The starting design is an 84-residue helical minibinder directed at the phosphocarrier protein HPr. Every structure and binding effect described here comes from computation, not experiment.

Target: MVEKNITIANPSGLHTRPAKRIVDVARAFASEITFIKEGRDGSAKNLLKLMKLGITLGNTITVRCEGEDESAALESISAALASLSE

Starting design: SRLRRRVRRIFRRLLGRRVTRRQARRILRYLLRFVRDNEAAGGAAAVRRLRRRISRVLGNPHAEDLENAMNEAANEVAAYEAAQ

Structure prediction before any mutation:
């Protein structure tokens, strides 16, 4: 299991389009990928669960990856979050 | 459509009850709008609105079953849209 705290920097946070992009990235990995915000969590492979977390600009979340490709998953999700522009 | 039939089967299976073709068409329309929204819809509020609309179509089904069906159906619709 690996995890990292990431602060959301894109203006819209994880609304529909950014969230869809993150889901697409997450589904490439076999690992479980969990976003955690303020004691609530959701799978990064589940669009509605991810959006229900209410992640907005300036929020800090924990990205937790657990599985055979957990390090690659964390790296890719971190990069995808950093690349969000809207 | 094939996507509408798939959505209908998901809700029928996870709610354990009949879902009409009309209900499935309305649910798919809400899901497509939700998945395609690039503008005003945001996070948790958008999910709450979607849940209310689908719940109303289905006559206020059991909340946990509805949530499970919505999660699976939304993923199917999003995957379908990504392939277009």
């Amino acid at each position: 299991m690996v995890e990292k705290n990431i602060t959301i920097a894109n203006p819209s946070g994880l609304h529909t389009r950014p969230a869809k992009r993150i889901v697409d990235v997450a589904r490439a990995f076999a690992s479980e990928i969990t976003f955690i915000k303020e004691g609530r969590d959701g799978s990064a492979k589940n669009l509605l669960k991810l959006m229900k977390l209410g992640i907005t600009l300036g929020n800090t979340i924990t990205v937790r990856c657990e599985g055979e490709d957990e390090s690659a998953a964390l790296e890719s999700i971190s990069a995808a979050l950093a690349s969000l522009s809207e | 459509s094939r996507l509408r039939r798939r959505v209908r089967r998901i809700f029928r299976r996870l709610l354990g009850r009949r879902v009409t073709r009309r209900q499935a068409r309305r649910i798919l329309r809400y899901l497509l709008r939700f998945v395609r929204d690039n503008e005003a819809a945001g996070g948790a509020a958008a999910v709450r609105r979607l849940r209310r609309r689908i719940s109303r179509v289905l006559g206020n089904p059991h909340a946990e079953d509805l949530e499970n069906a919505m999660n699976e159906a939304a993923n199917e619709v999003a995957a379908y849209e990504a392939a277009q």

Binder helices 2, 3 and 4 gather around the target's Leu48, which meets Phe34, Val47, Leu50, Met70 and Ala74. Nearby, the binder's Glu67 forms a salt bridge with target Lys52, and its Val35 and Asn38 lie against target Lys20 and Arg17. Each variant is made from the best design so far, the incumbent, and compared with it. All mutations are in the binder.

## Variant 1: F34Y and A41F

Phe34, in helix 2, rests against target Leu48 and Met51, while the loop residue Ala41 grazes target His15 and Thr16. The binder bearing F34Y and A41F is predicted to stick less well than the incumbent, which stays. No reliable pose emerges. A hydroxyl may be unwelcome on the nonpolar patch, or the loop may lack room for a ring; the effects cannot be separated.

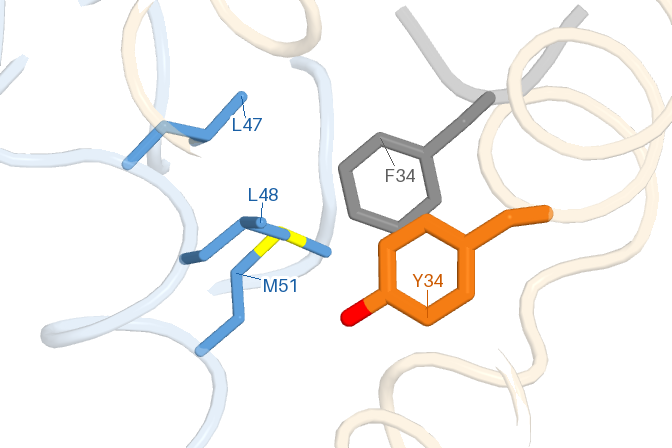
F34Y beside target Leu47, Leu48 and Met51, with the old side chain gray, the new one orange and target residues blue. Dashes in these pictures mark polar contacts in a single prediction; the discussion ignores those that don't recur across predictions.

## Variant 2: F34P and L50Q

Phe34 and Leu50, the latter in helix 3, both contact target Leu48. The variant's predicted affinity is far lower, and it is discarded. Its placement is uncertain. Proline tends to disrupt helices and glutamine makes a nonpolar contact polar, so either could be responsible.

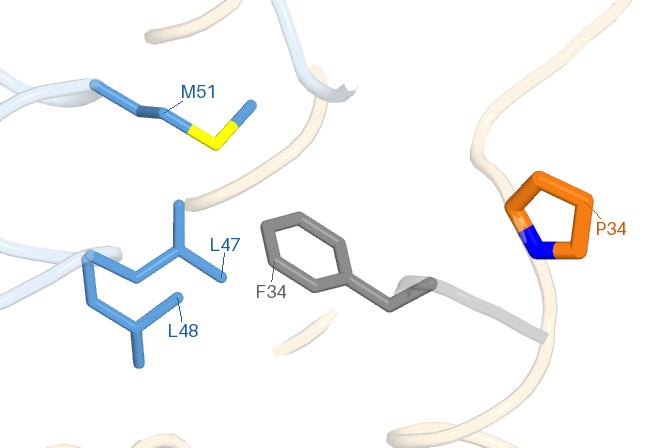
F34P, laid onto the earlier design's pose, with target Leu47, Leu48 and Met51.

## Variant 3: A44E and N71E

Ala44, in helix 3, touches target Lys52, and Asn71, in helix 4, touches target Asn46 and Lys49. The bottom line on A44E with N71E is improved predicted binding, and this becomes the incumbent.

Glu71 keeps the old contacts, reaches target Leu48 and forms a salt bridge with Lys52. Glu44 stays against Lys52 and makes a backbone-to-backbone hydrogen bond with target Met51, although binder Asn75 leaves target Arg27. Negative charge plausibly suits this lysine-rich surface, but neither mutation can be credited alone.

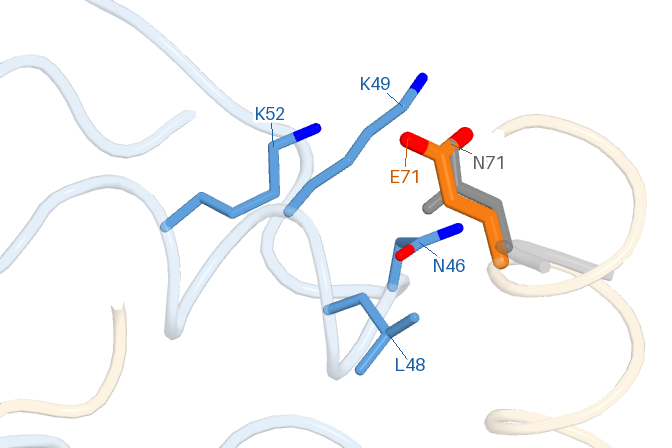
N71E with target Asn46, Leu48, Lys49 and Lys52.

## Variant 4: Y30I

Tyr30, in helix 2, has no lasting contact with the target. The binder bearing Y30I is predicted to stick far better and takes over as incumbent. Ile30 makes no steady contact either, but binder Leu50 settles against target Leu48, as in the starting design. The benefit may be indirect, through the way the binder's helices fit together.

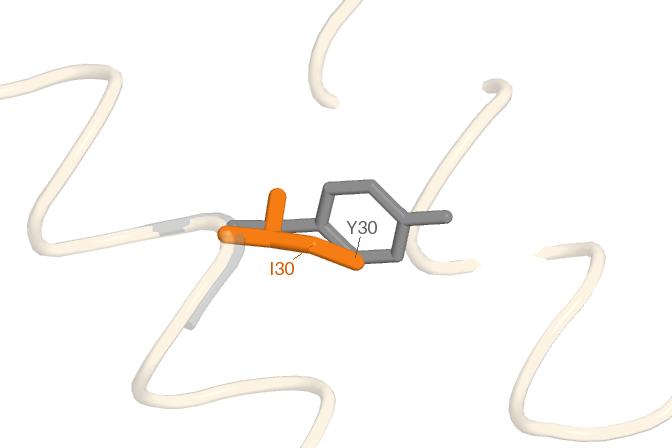
Y30I, with no target residue near enough to draw.

## Variant 5: A74M and A78S

In helix 4, Ala74 lies against target Leu48, and Ala78 brushes target Lys20 and Leu47. Computed affinity is lower with A74M and A78S, so the incumbent stands.

Met74 reaches both Leu47 and Leu48, and Ser78 and binder Asn75 hydrogen-bond to target Arg27. However, binder Glu71 leaves Leu48, and Asn75 loses its hydrogen bonds to the target backbone at Lys45 and Leu47. The new contacts apparently fail to repay a disturbed seating of helix 4.

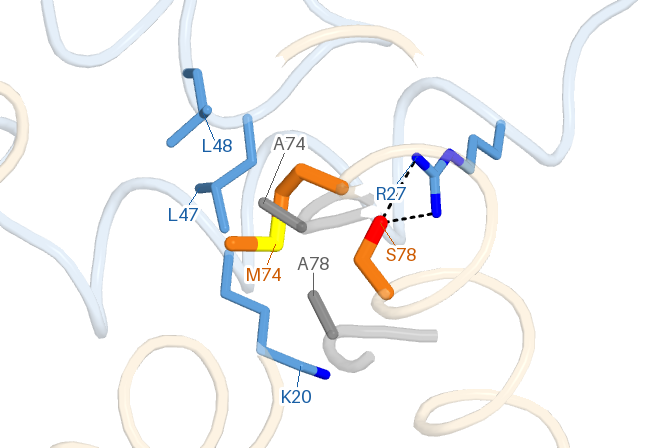
A74M and A78S with target Lys20, Arg27, Leu47 and Leu48.

## Variant 6: A79G

Ala79, late in helix 4, only skims target Arg27. The result for A79G is poorer predicted binding, and the alanine stays. Gly79 has no persistent target contact. Removing the methyl group probably costs a little contact surface and loosens the helix.

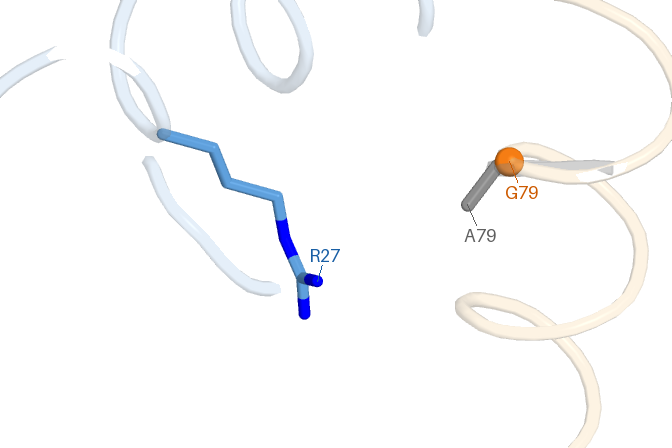
A79G with target Arg27.

## Variant 7: L14N

Leu14, in helix 1, makes no steady target contact. The binder bearing L14N is expected to stick better and becomes the incumbent. Asn14 also stays clear of the target, while the backbone of binder Val35 gains a hydrogen bond to target Lys20. The contacts do not explain how this distant change helps.

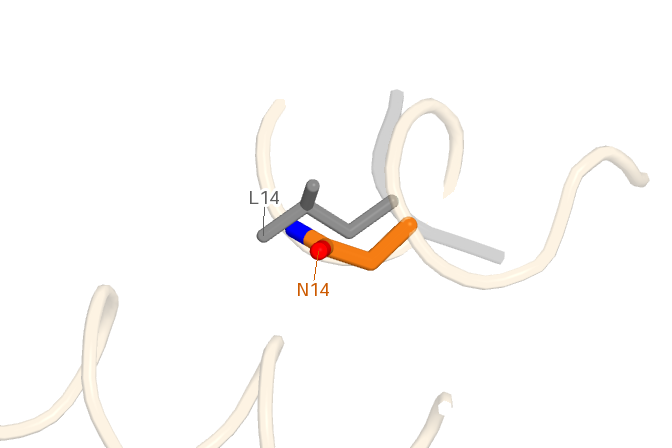
L14N, with no target residue close enough to show.

## Variant 8: L50I and M70I

Leu50 and Met70 press on target Leu48 from helices 3 and 4. With both changed to isoleucine, predicted affinity is far lower, and neither mutation is kept. The model finds no dependable pose. Isoleucine is hydrophobic but branches close to the backbone, so shape probably matters at one or both positions.

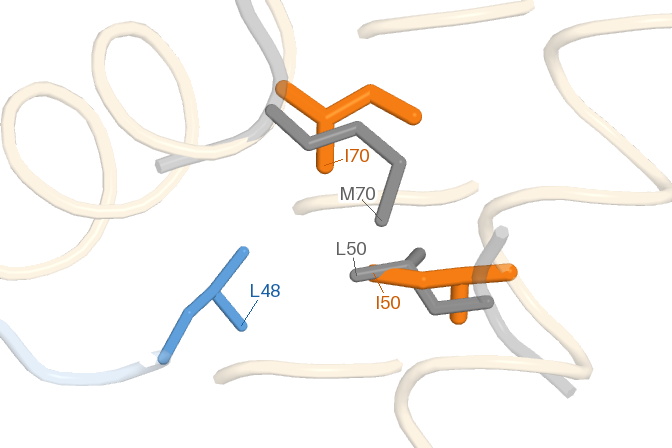
L50I and M70I with target Leu48.

## Variant 9: A74M

Ala74, which contacts target Leu48, now changes alone. The verdict is much poorer predicted binding, and the incumbent holds.

Met74 again touches Leu47 and Leu48, but hydrogen bonds involving backbone disappear between binder Val35 and target Lys20, Glu71 and target Asn46, and Asn75 and target Lys45. Methionine is thus unfavorable even without A78S, probably because its bulk prevents close approach.

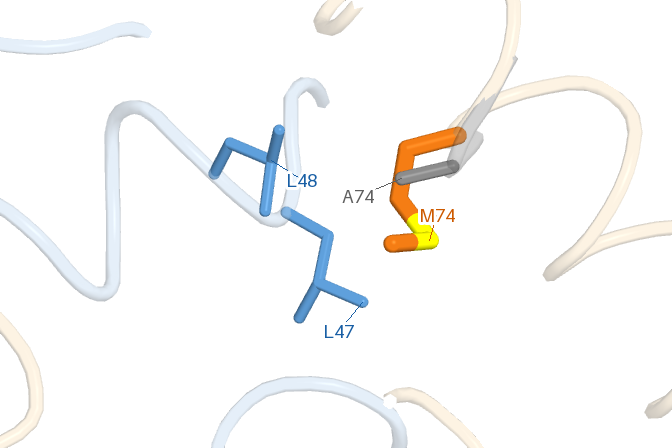
A74M with target Leu47 and Leu48.

## Variant 10: F34S

Phe34 covers target Leu48 and Met51. The binder bearing F34S is predicted to stick far less well and is set aside. It cannot be placed with confidence. Small, polar serine presumably leaves bare the hydrophobic surface that the ring buries.

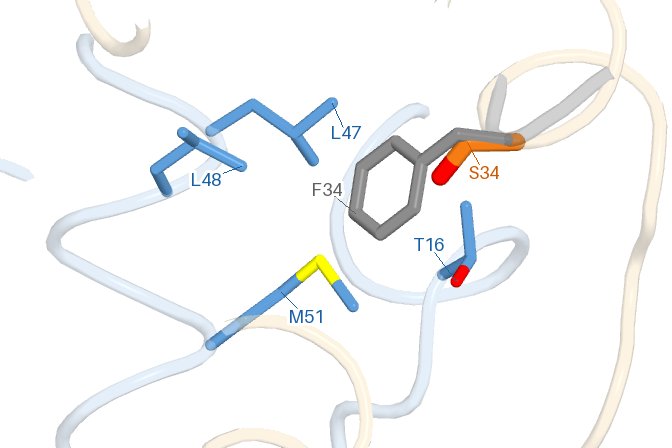
F34S, superimposed on the earlier design's pose, with target Thr16, Leu47, Leu48 and Met51.

## Variant 11: M70Y

Met70 nestles against target Leu48. The modelled affinity of the M70Y variant is far lower, so methionine remains.

Tyr70 hardly reaches Leu48. Binder Val47 gains contact there, but binder Arg51 comes near the similarly charged target Lys52, and hydrogen bonds to target Arg17, Lys20 and Asn46 vanish. A rigid ring seems unable to fit where flexible methionine does, which is also consistent with the variant containing M70I.

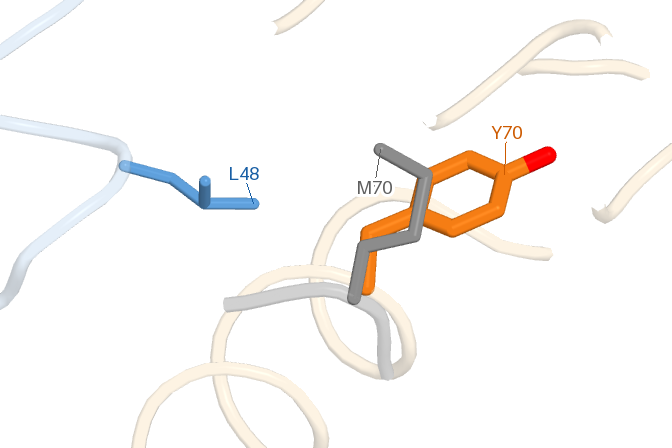
M70Y with target Leu48.

## Variant 12: E71S

Glu71 forms a salt bridge with target Lys52, lies against Leu48 and Lys49, and makes a backbone hydrogen bond to Asn46. E71S comes out with much poorer predicted binding and is dropped.

Ser71 merely grazes Asn46, Leu48 and Lys49. Binder Asn75 trades target Asn46 for Arg27, and binder Asn38 loses its hydrogen bond to target Arg17. Serine likely lacks both the charge and the reach for this site.

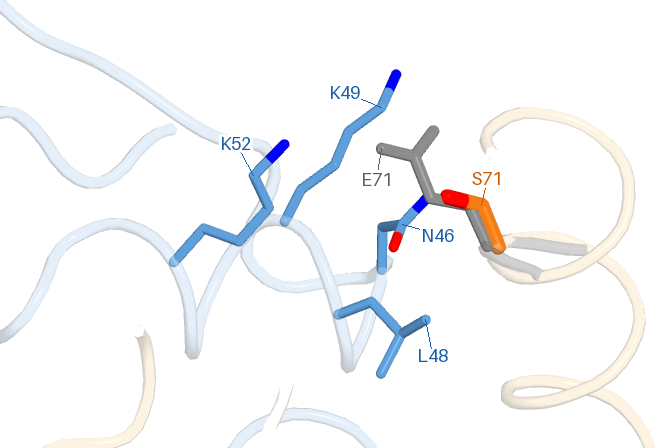
E71S with target Asn46, Leu48, Lys49 and Lys52.

## Variant 13: D37G and A79Y

The loop residue Asp37 lightly touches target Thr16, as Ala79 does target Arg27. The binder bearing D37G and A79Y is predicted to stick better and is the new incumbent.

Tyr79 lies against Arg27, and binder Ala78 now rests on target Lys20. Gly37 only brushes Thr16 and Arg17, and binder Asn38 loses its hydrogen bond to Arg17. An aromatic ring is a good partner for arginine, and extra surface helping here would agree with A79G. Still, the glycine may contribute by relaxing the loop.

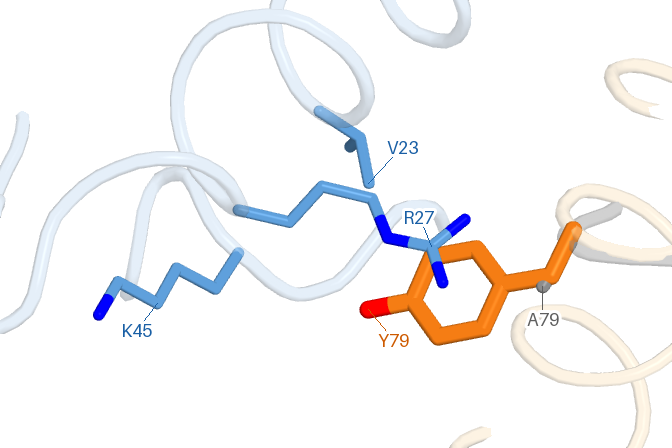
A79Y with target Val23, Arg27 and Lys45.

## Variant 14: E71D

In this incumbent, Glu71 pairs with target Lys52, touches Lys49 and hydrogen-bonds through its backbone to Asn46. Predicted affinity is lower with E71D, and glutamate stays.

Asp71 contacts Asn46 and Lys49, but its salt bridge goes to Lys49 instead of Lys52. The backbone hydrogen bond is lost, as is binder Asn75's contact with Asn46. Since the charge is unchanged, side-chain length appears to matter.

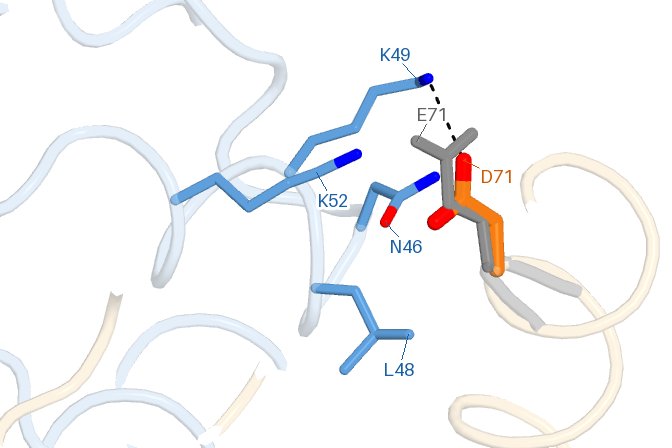
E71D with target Asn46, Leu48, Lys49 and Lys52.

## Variant 15: E71K

The mutation reverses the charge of Glu71, which sits by target Lys49 and Lys52. The upshot is far poorer predicted binding, leaving the incumbent in place. No trustworthy pose results. Repulsion between the new lysine and the target's lysines is the likely cause.

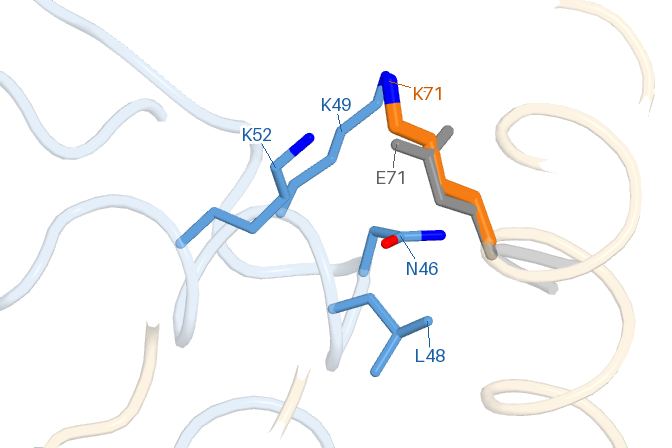
E71K with target Asn46, Leu48, Lys49 and Lys52.

## Variant 16: E71S

Serine again replaces Glu71, the partner of target Lys52, now in a binder carrying Gly37 and Tyr79. This binder is predicted to stick far less well and is not retained.

Ser71 makes only glancing contact with target Asn46, Leu48 and Lys49. Binder Tyr79 gains a hydrogen bond to target Arg27, but Glu44 leaves target Gly54 and Asn75 leaves Asn46. The gain at the rim apparently cannot replace the salt bridge.

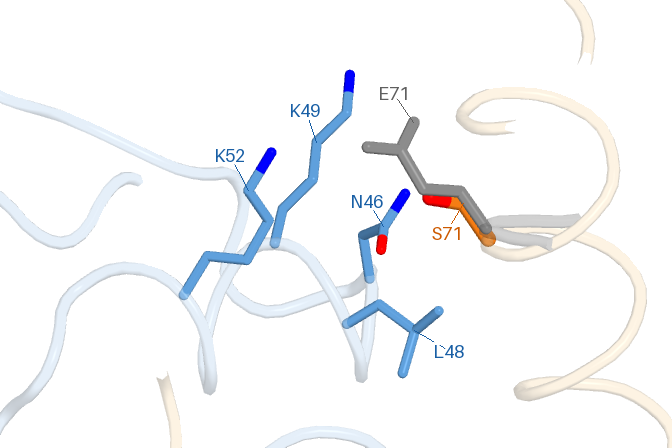
E71S with target Asn46, Leu48, Lys49 and Lys52.

## Variant 17: F34I

Phe34 spans target Leu48 and Met51. The F34I variant's computed affinity is far lower, and phenylalanine is kept.

Ile34 retains only Met51. Backbone hydrogen bonds from binder Glu39 to target His15 and from Glu71 to target Asn46 are lost, along with Ala78's contact with target Lys20. Hydrophobicity alone seems insufficient; the broad, wholly nonpolar ring probably fits best, in keeping with every variant at this position.

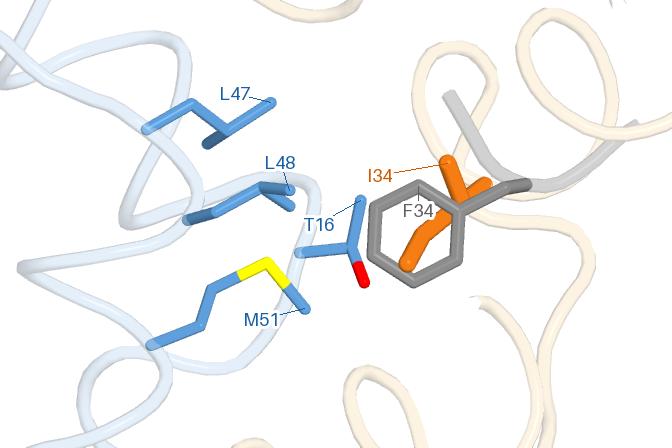
F34I with target Thr16, Leu47, Leu48 and Met51.

## The final design and what HPr favors

The best design is variant 13, which carries L14N, Y30I, D37G, A44E, N71E and A79Y. It is predicted to bind far better than the start, with a confidently modelled interface.

Final design: SRLRRRVRRIFRRNLGRRVTRRQARRILRILLRFVRGNEAAGGEAAVRRLRRRISRVLGNPHAEDLENAMEEAANEVAYYEAAQ

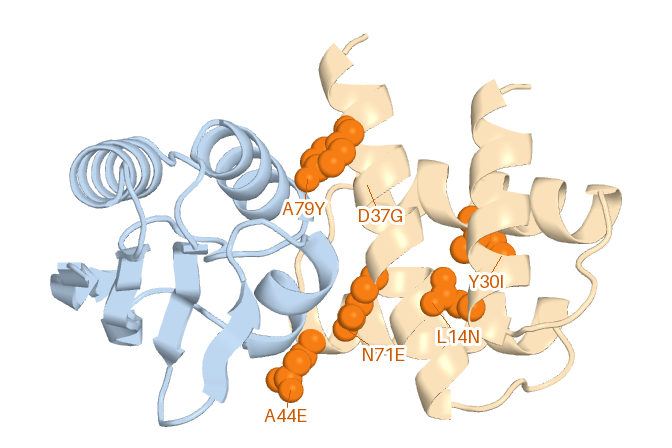
The final complex, with the target pale blue, the binder pale orange and side chains that differ from the start as orange spheres.

The predictions favor a closely fitted hydrophobic cluster around target Leu48 and Met51: phenylalanine at binder position 34, flexible methionine at 70 and small alanine at 74, supported by Val47 and Leu50. Beside it they favor acidic residues. Glu67 and Glu71 pair with target Lys52, and Glu44 with target Arg40, though Glu44 is never tested alone.

At the rim, the favored design has Asn75 hydrogen-bonded to the target backbone at Lys45 and Leu47, Val35 and Ala78 against target Lys20, and Tyr79 against target Arg27. Away from the interface, Ile30 and Asn14 are favored, presumably for indirect reasons.

The predictions argue against smaller or polar replacements for Phe34, a tyrosine ring at 70, methionine's bulk at 74, a shorter, neutral or positive side chain at 71, and glycine at 79.